# Fitting a helical minibinder to a charged surface of Q9YDZ1

How do you grip a small hydrophobic patch surrounded by charge? That was the problem posed by our target, the protein with UniProt accession Q9YDZ1. Its site offered a few nonpolar side chains, spread over a loop and two helices, among lysines, arginines and acidic residues that are costly to take out of water.

The target sequence: MVQGLPGEFEDYLYRVIASLYRYAERLVVVDYPSSPTRRSIDLIVSLPGSRVVLIKAIYDASLISKKEVEELSAVANSLGVSAVIIAERMGREDLLTGVVYDRYGVNMVNLETFENFVSGREEVYVTRYKDIYTVSISSEKLREKRLEKGLSLGHLAYMLKTSRKSIYEYERGVMSPSVEKAEKLVDILGEEILEPIDILTSPRKPVSKRDFDKPEEALVGEKLLELGFKVSHAKRTVVDLVAGRSGEEGVGSRIMIVVKRSREGRERMMSRIMKGVKMGSILSSSLYAVVNREEKSLIKDIDYTKTIVKDVREFINDVSRGRVEENEE

The starting 95-residue minibinder: SPEELREAIRRIYEAIRIVLEAYELEEQGRLEEAMEKYREAVRILEEVLKELEKVLPRIDSEEERKAVERVIEFLREAIELYLEFVEELEKQLGE

The predicted pose of the binder on its target:
């Protein structure tokens, strides 16, 4: 039953939260903007092994647009974290358990698939692309097992009722077999040729980061790019700009920025700042609130141990002088 | 019109780089040079703004019109912001 009730969206999100509570080391709900179909990120989880994942959780993924997914992807890429969409259907089609779907370059799975993967109960081998289900195989193992059995490309192609070119392409990793072909391959060569999919990889095709919002945000973003950060501007989450940089000693720096939006009142901006602090906590990221000088007094009640309040010039001065290093003490 | 918008965006980022250069000059105590750079950036933005305002009435597509209107709004706000930098620097020079 596809009924567009507001509580139905929140019911699914709560189902996902309840499920993931057992596996996540930490979990933060991102509930801004208030509309589930207009926000790019619903959850951030930290999984064992310090693996952070940005999650879009929506029952019917056809209700999110390309723009929401592109923002999820860009933010994940800039922060150096993974992204995934958890959904039960895509329009008229239910998502199958054990199958990875693609939504604008982001992996999409149903909740059961995600649970089975993170718990270690089940590996994932199957991808759906458009109308075709394909199976992930190891090109190296495929060739190795074929040669061990003394089979030529032509012999294997004949057994599968496919072309020599297809076998060649499987062995080069250019093409993946259909489920039907993969079942035959496993029957002939053994299950060792199967390669598990890591559904928590970084997004594949990140979008351009130079979208115009506010001049303060643009100026700050360009400065961070000069300093070697990957930068993404965000419109559909609690923060306006995210930046990440790899360090020589491992995980680099992460910065998140909230900018006062046009016509945004004090209460709304403070709400975004408080939610941004929670987001920053799980990401081990500094949160900056970039405000004008008059606005600083309006937000003085916030816990400043996790939030750095600056005007644009003060921010630029701080990052130009390496003040991020001072904060890490 | 897409080409005009793309060129406008390129010039906006040029102005942003000039503002960052001006800020570096200001930090070095080279206040008059910084002032000249800030004003150069504002002039670039004002030129782009005027060009886009001339183009706006001729745009047929609603999608393109909204995109140009967003850039125009950005330009007005950016000019205001960078003029504030100029005003702050003028106070330092006057004192």
């Amino acid at each position: 039953m596809v009924q567009g009730l507001p509580g139905e969206f929140e019911d699914y999100l709560y189902r996902v939260i309840a499920s993931l509570y057992r596996y996540a080391e930490r979990l933060v709900v991102v509930d801004y903007p208030s509309s589930p179909t207009r926000r790019s990120i619903d959850l951030i989880v930290s999984l064992p092994g310090s693996r952070v994942v940005l999650i879009k959780a929506i029952y019917d993924a056809s209700l999110i647009s390309k723009k929401e997914v592109e923002e999820l992807s860009a933010v994940a890429n800039s922060l150096g974290v993974s992204a995934v969409i958890i959904a039960e259907r895509m329009g008229r089609e239910d998502l199958l358990t054990g199958v990875v779907y693609d939504r604008y370059g982001v992996n999409m799975v149903n909740l059961e698939t995600f649970e089975n993967f993170v718990s270690g109960r089940e590996e994932v081998y199957v991808t759906r692309y458009k109308d075709i289900y394909t199976v992930s195989i190891s090109s190296e193992k495929l060739r190795e097992k074929r040669l061990e059995k003394g089979l030529s490309l032509g012999h294997l192609a004949y057994m599968l009722k496919t072309s020599r070119k297809s076998i060649y392409e499987y062995e080069r990793g250019v093409m993946s077999p259909s489920v039907e072909k993969a079942e035959k391959l496993v029957d002939i060569l053994g299950e060792e040729i199967l390669e598990p999919i890591d559904i928590l990889t970084s997004p594949r095709k990140p979008v351009s980061k130079r979208d115009f919002d506010k001049p303060e945000e643009a100026l700050v973003g360009e400065k961070l790019l000069e300093l070697g950060f990957k930068v993404s501007h965000a419109k559909r989450t609690v923060v306006d700009l995210v930046a990440g940089r790899s360090g020589e000693e491992g995980v680099g720096s992460r910065i998140m920025i909230v900018v006062k939006r046009s016509r945004e009142g004090r209460e709304r901006m403070m709400s975004r700042i408080m939610k941004g602090v929670k987001m920053g906590s799980i990401l081990s990221s500094s949160l900056y609130a970039v405000v004008n000088r008059e606005e600083k007094s309006l937000i003085k009640d916030i816990d400043y141990t996790k939030t750095i309040v600056k005007d644009v010039r003060e921010f630029i001065n701080d990052v130009s002088r390496g003040r991020v290093e001072e904060n890490e003490e | 019109s897409p080409e005009e918008l793309r060129e406008a965006i390129r010039r906006i980022y040029e102005a942003i780089r000039i503002v960052l250069e001006a800020y570096e000059l200001e930090e070095q105590g080279r206040l008059e040079e910084a002032m000249e750079k800030y004003r150069e950036a504002v002039r670039i933005l004002e030129e782009v703004l005027k060009e886009l305002e001339k183009v706006l009435p001729r745009i047929d597509s609603e999608e393109e019109r909204k995109a140009v209107e967003r850039v125009i709004e950005f330009l007005r706000e950016a000019i205001e912001l960078y003029l504030e930098f100029v005003e702050e620097l003028e106070k330092q020079l006057g004192e």

Every structure and binding effect here was predicted by a model, and none was measured. Each variant was made from, and compared with, the best design so far, which we'll call the working design. Residues numbered above 200 belong to the target, and the rest to the binder unless I say otherwise.

## Arg10Glu, Tyr23Trp and Glu88Met

When Arg10Glu, Tyr23Trp and Glu88Met were introduced, the predicted complex was tighter. Trp23 lay against Arg313 and Ile316, as tyrosine had, but without the hydrogen bond to the Arg313 backbone. Met88 replaced a salt bridge to Arg313 with packing, and Tyr38 lost its hydrogen bond to the same arginine. Position 10 made no lasting contact.

Perhaps nonpolar contact mattered more here than those polar bonds, though no single mutation could take the credit. All three entered the working design.

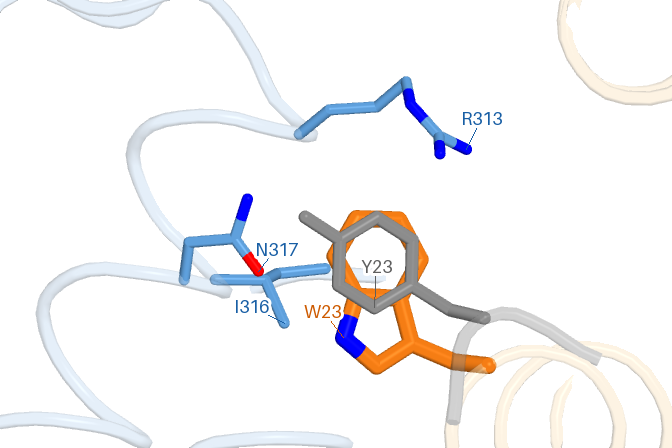
Tyr23Trp beside target Arg313, Ile316 and Asn317, with the old side chain gray, the new one orange and target residues blue. Each close-up shows one of several predicted models, with close polar atoms joined by dashes; the discussion ignores those that don't recur across predictions.

## Tyr13Val, Ala78Leu and Phe85Tyr

Tyr13Val, Ala78Leu and Phe85Tyr were expected to lower affinity sharply. Previously, Tyr13 had covered Arg210, Phe212 and Glu222, Ala78 had met Pro215, and Phe85 had touched Leu219, Val312 and Arg313. The variant could not be placed reliably on the target, so its contacts offered no explanation. It was dropped.

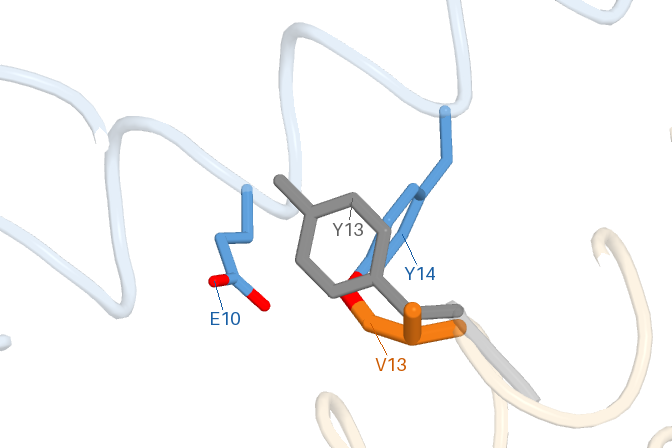
Tyr13Val, with the old binder laid onto the new pose and the target's own Glu10 and Tyr14 drawn.

## Ala67Trp and Met88Glu

With Ala67Trp and Met88Glu, predicted affinity was severely compromised. Ala67 had made no stable contact, and the much larger tryptophan only grazed Asp211. Glu88 gave up methionine's packing on Arg313 without recovering the salt bridge. Nearby, Phe74 left Asp213 and Leu81 left Pro215, suggesting that the binder's third helix sat less snugly. This variant was set aside.

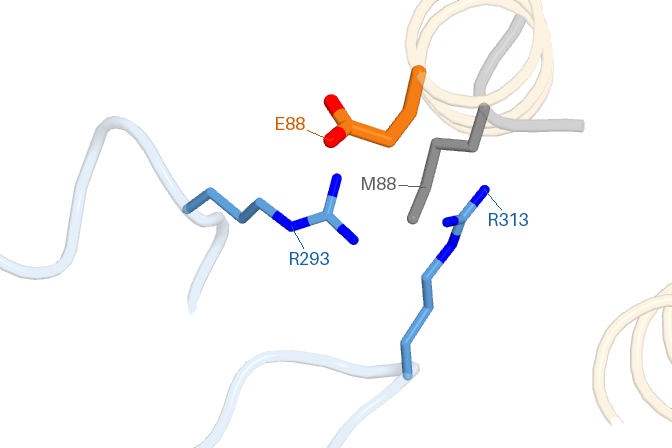
Met88Glu beside target Arg293 and Arg313.

## Glu24Lys, Glu77Tyr, Tyr82Leu and Phe85Gln

After Glu24Lys, Glu77Tyr, Tyr82Leu and Phe85Gln, computed affinity stood far below that of the working design. Position 24 exchanged one like-charged neighbour, Glu226, for another, Lys223. Tyr77 stayed on Pro215 but traded a salt bridge with Lys214 for a hydrogen bond to Glu216. Leu82 lost a faint contact with Leu219.

Gln85 merely brushed Arg313, where phenylalanine had also covered Leu219 and Val312. That loss of hydrophobic cover was one plausible cause among several, and none of the four was kept.

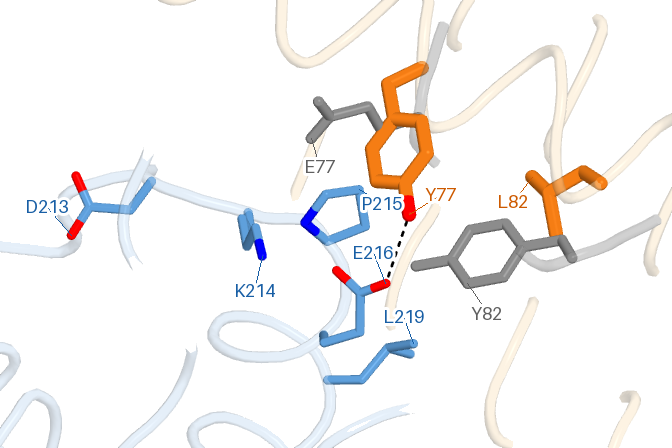
Glu77Tyr and Tyr82Leu beside target Asp213, Lys214, Pro215, Glu216 and Leu219.

## Leu20Ile, Trp23Phe, Val71Ile and Met88Glu

The binder next received Leu20Ile, Trp23Phe, Val71Ile and Met88Glu. The predicted outcome was a slight improvement in binding. Ile20 kept Glu222 and Lys223 but released Leu219, which Phe23 picked up alongside Arg313 and Ile316. Position 71 stayed clear of the target. This time Glu88 formed salt bridges with Arg293 and Arg313, so its behaviour apparently depended on the accompanying mutations.

Arg17 also paired with Glu222, while Phe85 lost Leu219 and Arg313, a trade that may explain the small net gain. All four mutations were carried forward.

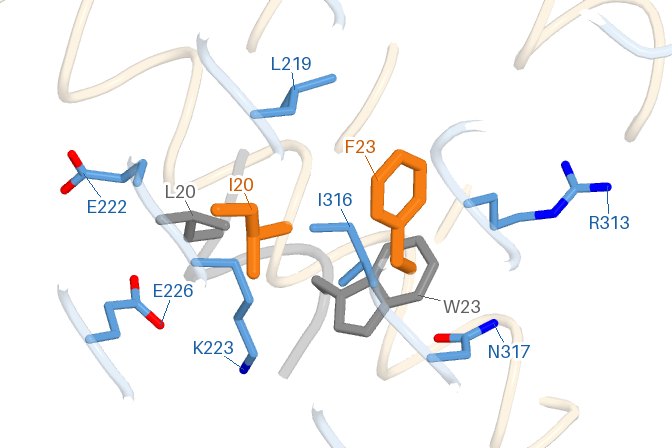
Trp23Phe and Leu20Ile among target Leu219, Glu222, Lys223, Arg313 and Ile316.

## Glu10Arg, Ile20Leu and Ile71Leu

Glu10Arg, Ile20Leu and Ile71Leu were worth a look, because they hardly moved predicted binding. Positions 10 and 71 had no steady partner before or after. Leu20 and Phe85 regained Leu219, but Phe23 let go of it and Arg17 lost its salt bridge. Gains and losses seemed to cancel, and the working design stayed as it was.

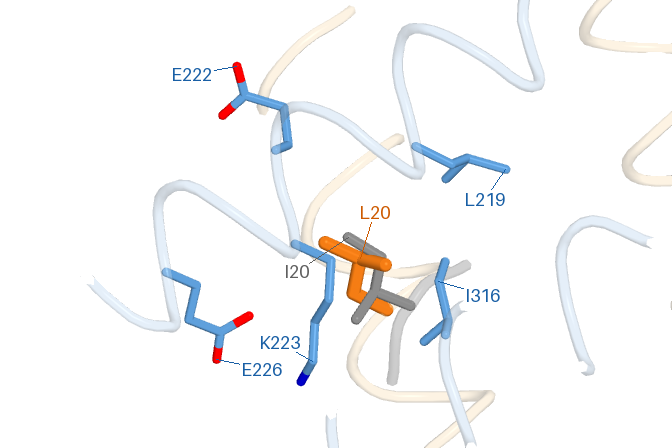
Ile20Leu beside target Leu219, Glu222, Lys223, Glu226 and Ile316.

## Ile9Phe, Ile20Met and Ile71Val

When Ile9Phe, Ile20Met and Ile71Val were introduced, the modelled complex was about as tight as before. Positions 9 and 71 remained without firm contacts. The longer Met20 added Leu219 and Glu226, while Ile16 slipped off Ala218 and Arg17 lost its bridge to Glu222. A wider reach brought no net benefit, and the variant was not adopted.

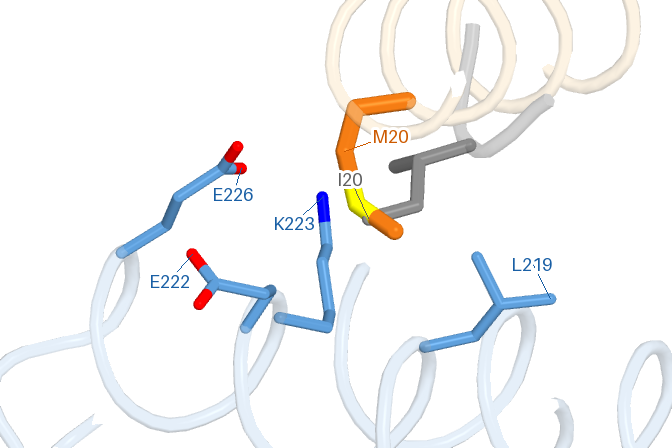
Ile20Met beside target Leu219, Glu222, Lys223 and Glu226.

## Ile20Leu and Phe85Tyr

Ile20Leu and Phe85Tyr were expected to lower affinity slightly. Leu20 added Leu219 and Ile316, the ring at 85 shifted from Val312 to Arg313, and Leu81 lost Pro215. Since Leu20 had been tolerated earlier, the likelier culprit was tyrosine's hydroxyl near nonpolar surface. Neither mutation was retained.

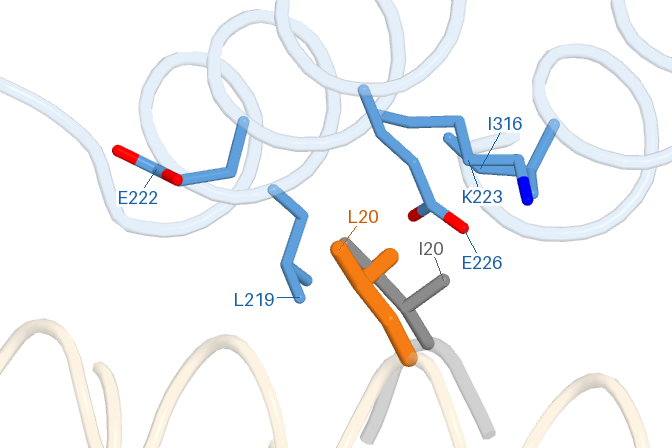
Ile20Leu in this variant, with target Leu219, Glu222, Lys223, Glu226 and Ile316.

## Ile71Val and Glu84Tyr

With Ile71Val and Glu84Tyr, predicted affinity was essentially unaltered. Neither position had engaged the target, and only Tyr84 now did, through a hydrogen bond to Glu294. Meanwhile Glu26 lost its salt bridge with Arg313. A peripheral hydrogen bond competes with water, so this one may have been worth little. The working design was unchanged.

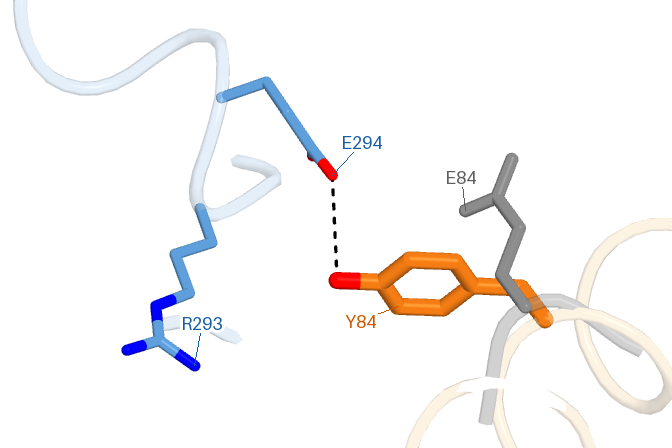
Glu84Tyr beside target Arg293 and Glu294.

## Ala67Tyr

After Ala67Tyr, computed affinity stood slightly above that of the working design. Where alanine had found no partner, tyrosine rested against Lys209 and Arg210 and hydrogen-bonded to the Arg210 backbone. Tyr13 also gained a hydrogen bond to Arg210, Ile9 met Phe212, and Ile20 reached Ile316.

Here one mutation earned the credit, and it was kept. Tyrosine probably suited this loop because its ring can lie along long basic side chains while its hydroxyl finds the backbone. The earlier tryptophan had made neither kind of contact.

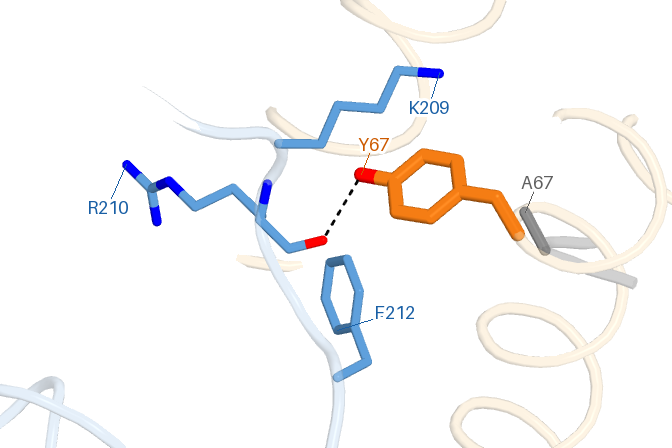
Ala67Tyr beside target Lys209, Arg210 and Phe212.

## Ile20Leu, Phe23Tyr and Ile71Val

The binder then received Ile20Leu, Phe23Tyr and Ile71Val. The predicted outcome was a steep decline in binding. Tyr23 held Arg313 and Ile316 but lost Leu219, while Leu20 exchanged Ile316 for Leu219. Ile71 had by now settled against Phe212, which the shorter valine scarcely reached. Glu27 also lost a hydrogen bond to Asn317.

The added hydroxyl may have displaced the ring at 23, although this variant did not isolate it. All three mutations were discarded.

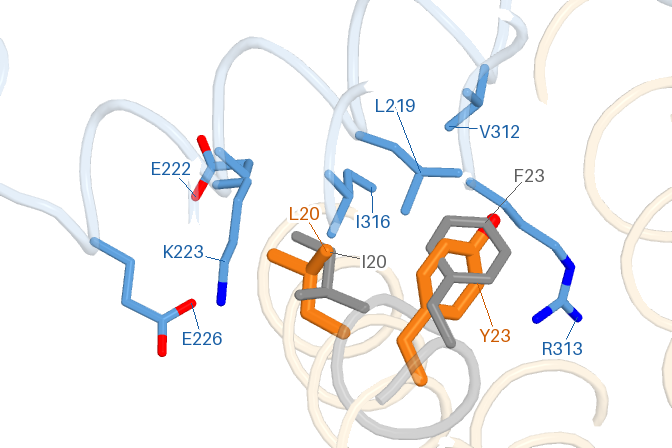
Ile20Leu and Phe23Tyr among target Leu219, Glu222, Lys223, Val312, Arg313 and Ile316.

## Phe74Met

Phe74Met deserved a look, because on its own it greatly impaired predicted binding. Methionine still touched the stretch from Phe212 to Pro215 but missed Ala218. Ile16 also lost Ala218, Ile9 lost Phe212, and Tyr13's hydrogen bond moved to the Arg210 backbone. A flexible chain apparently could not fill this hollow and support its neighbours as the flat ring had. Phe74 stayed.

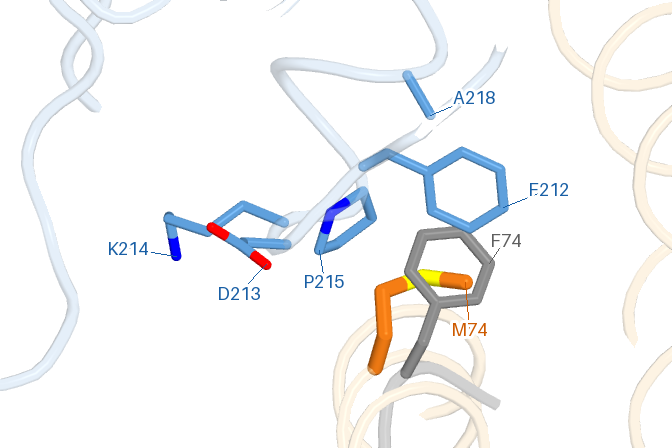
Phe74Met beside target Phe212, Asp213, Lys214, Pro215 and Ala218.

## Arg17Gln, Ile20Leu and Ile71Val

When Arg17Gln, Ile20Leu and Ile71Val were introduced, the predicted complex was slightly weaker. Neutral Gln17 lost the salt bridge to Glu222 and only skimmed it and Glu226. Leu20 added Leu219, and Val71 again drew back from Phe212. The variant was not kept, but notice that it shared two mutations with the far costlier Phe23Tyr variant, which strengthened the case against Tyr23.

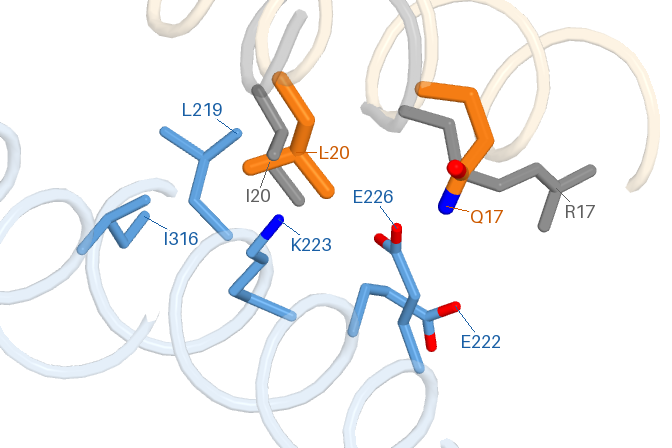
Ile20Leu and Arg17Gln beside target Leu219, Glu222, Lys223, Glu226 and Ile316.

## Val19Ile

Val19Ile was expected to lower affinity slightly. Both side chains rested on Leu219, so the local contact did not explain the result. Glu24 lost its salt bridge with Lys223 and Tyr13 rearranged its hydrogen bonds, hinting that the extra bulk nudged the binder's first helix. Val19 remained.

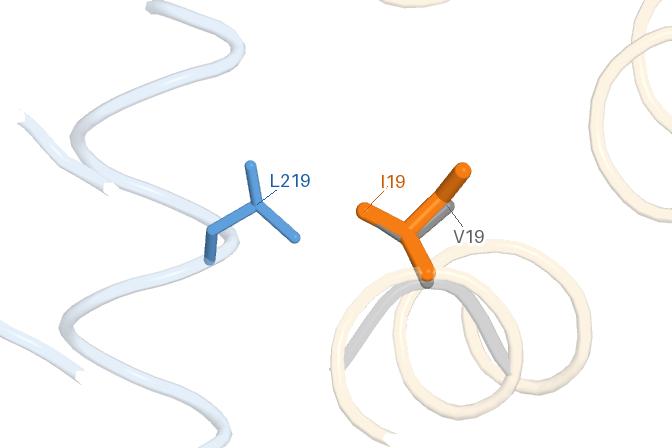
Val19Ile beside target Leu219.

## What this target wants from a binder

The best design was the one reached with Ala67Tyr, and it was predicted to bind far better than the start. It carried Arg10Glu, Leu20Ile, Tyr23Phe, Ala67Tyr and Val71Ile, with position 88 back at glutamate.

Its sequence: SPEELREAIERIYEAIRIVIEAFELEEQGRLEEAMEKYREAVRILEEVLKELEKVLPRIDSEEERKYVERIIEFLREAIELYLEFVEELEKQLGE

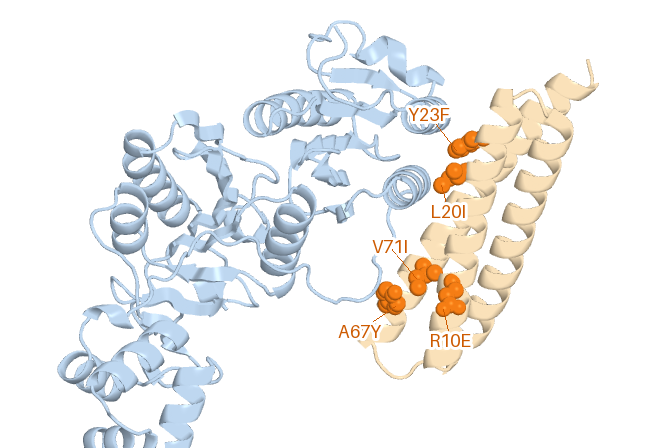
The whole final complex, with the target pale blue, the binder pale orange and side chains that differ from the start as orange spheres.

So what should you take away? The predictions favored a hydrophobic centre anchored by aromatic rings. The clearest case was Phe74, spanning the target from Phe212 to Ala218. Less directly, they supported Phe23 against Leu219, Arg313 and Ile316, and Phe85 on Val312. Ile9, Ile12, Tyr13 and Ile71 surrounded Phe212, Ile16 and Val19 covered Leu219, and Ala78 and Leu81 met Pro215. Position 20 tolerated several nonpolar side chains.

At the rim, the predictions favored Tyr67 on the target's basic loop. The best design also matched opposite charges, though no pair was tested alone: Arg17 with Glu222, Glu24 with Lys223, Glu27 with Arg321, Arg70 with Asp211, and Glu26 and Glu88 with Arg313.

The predictions argued strongly against methionine at 74 and mildly against extra bulk at 19. More tentatively, they disfavored polar groups at 23 or 85 and tryptophan at 67. Above all, they favored preserving the fit of the central rings before adding contacts at the edge.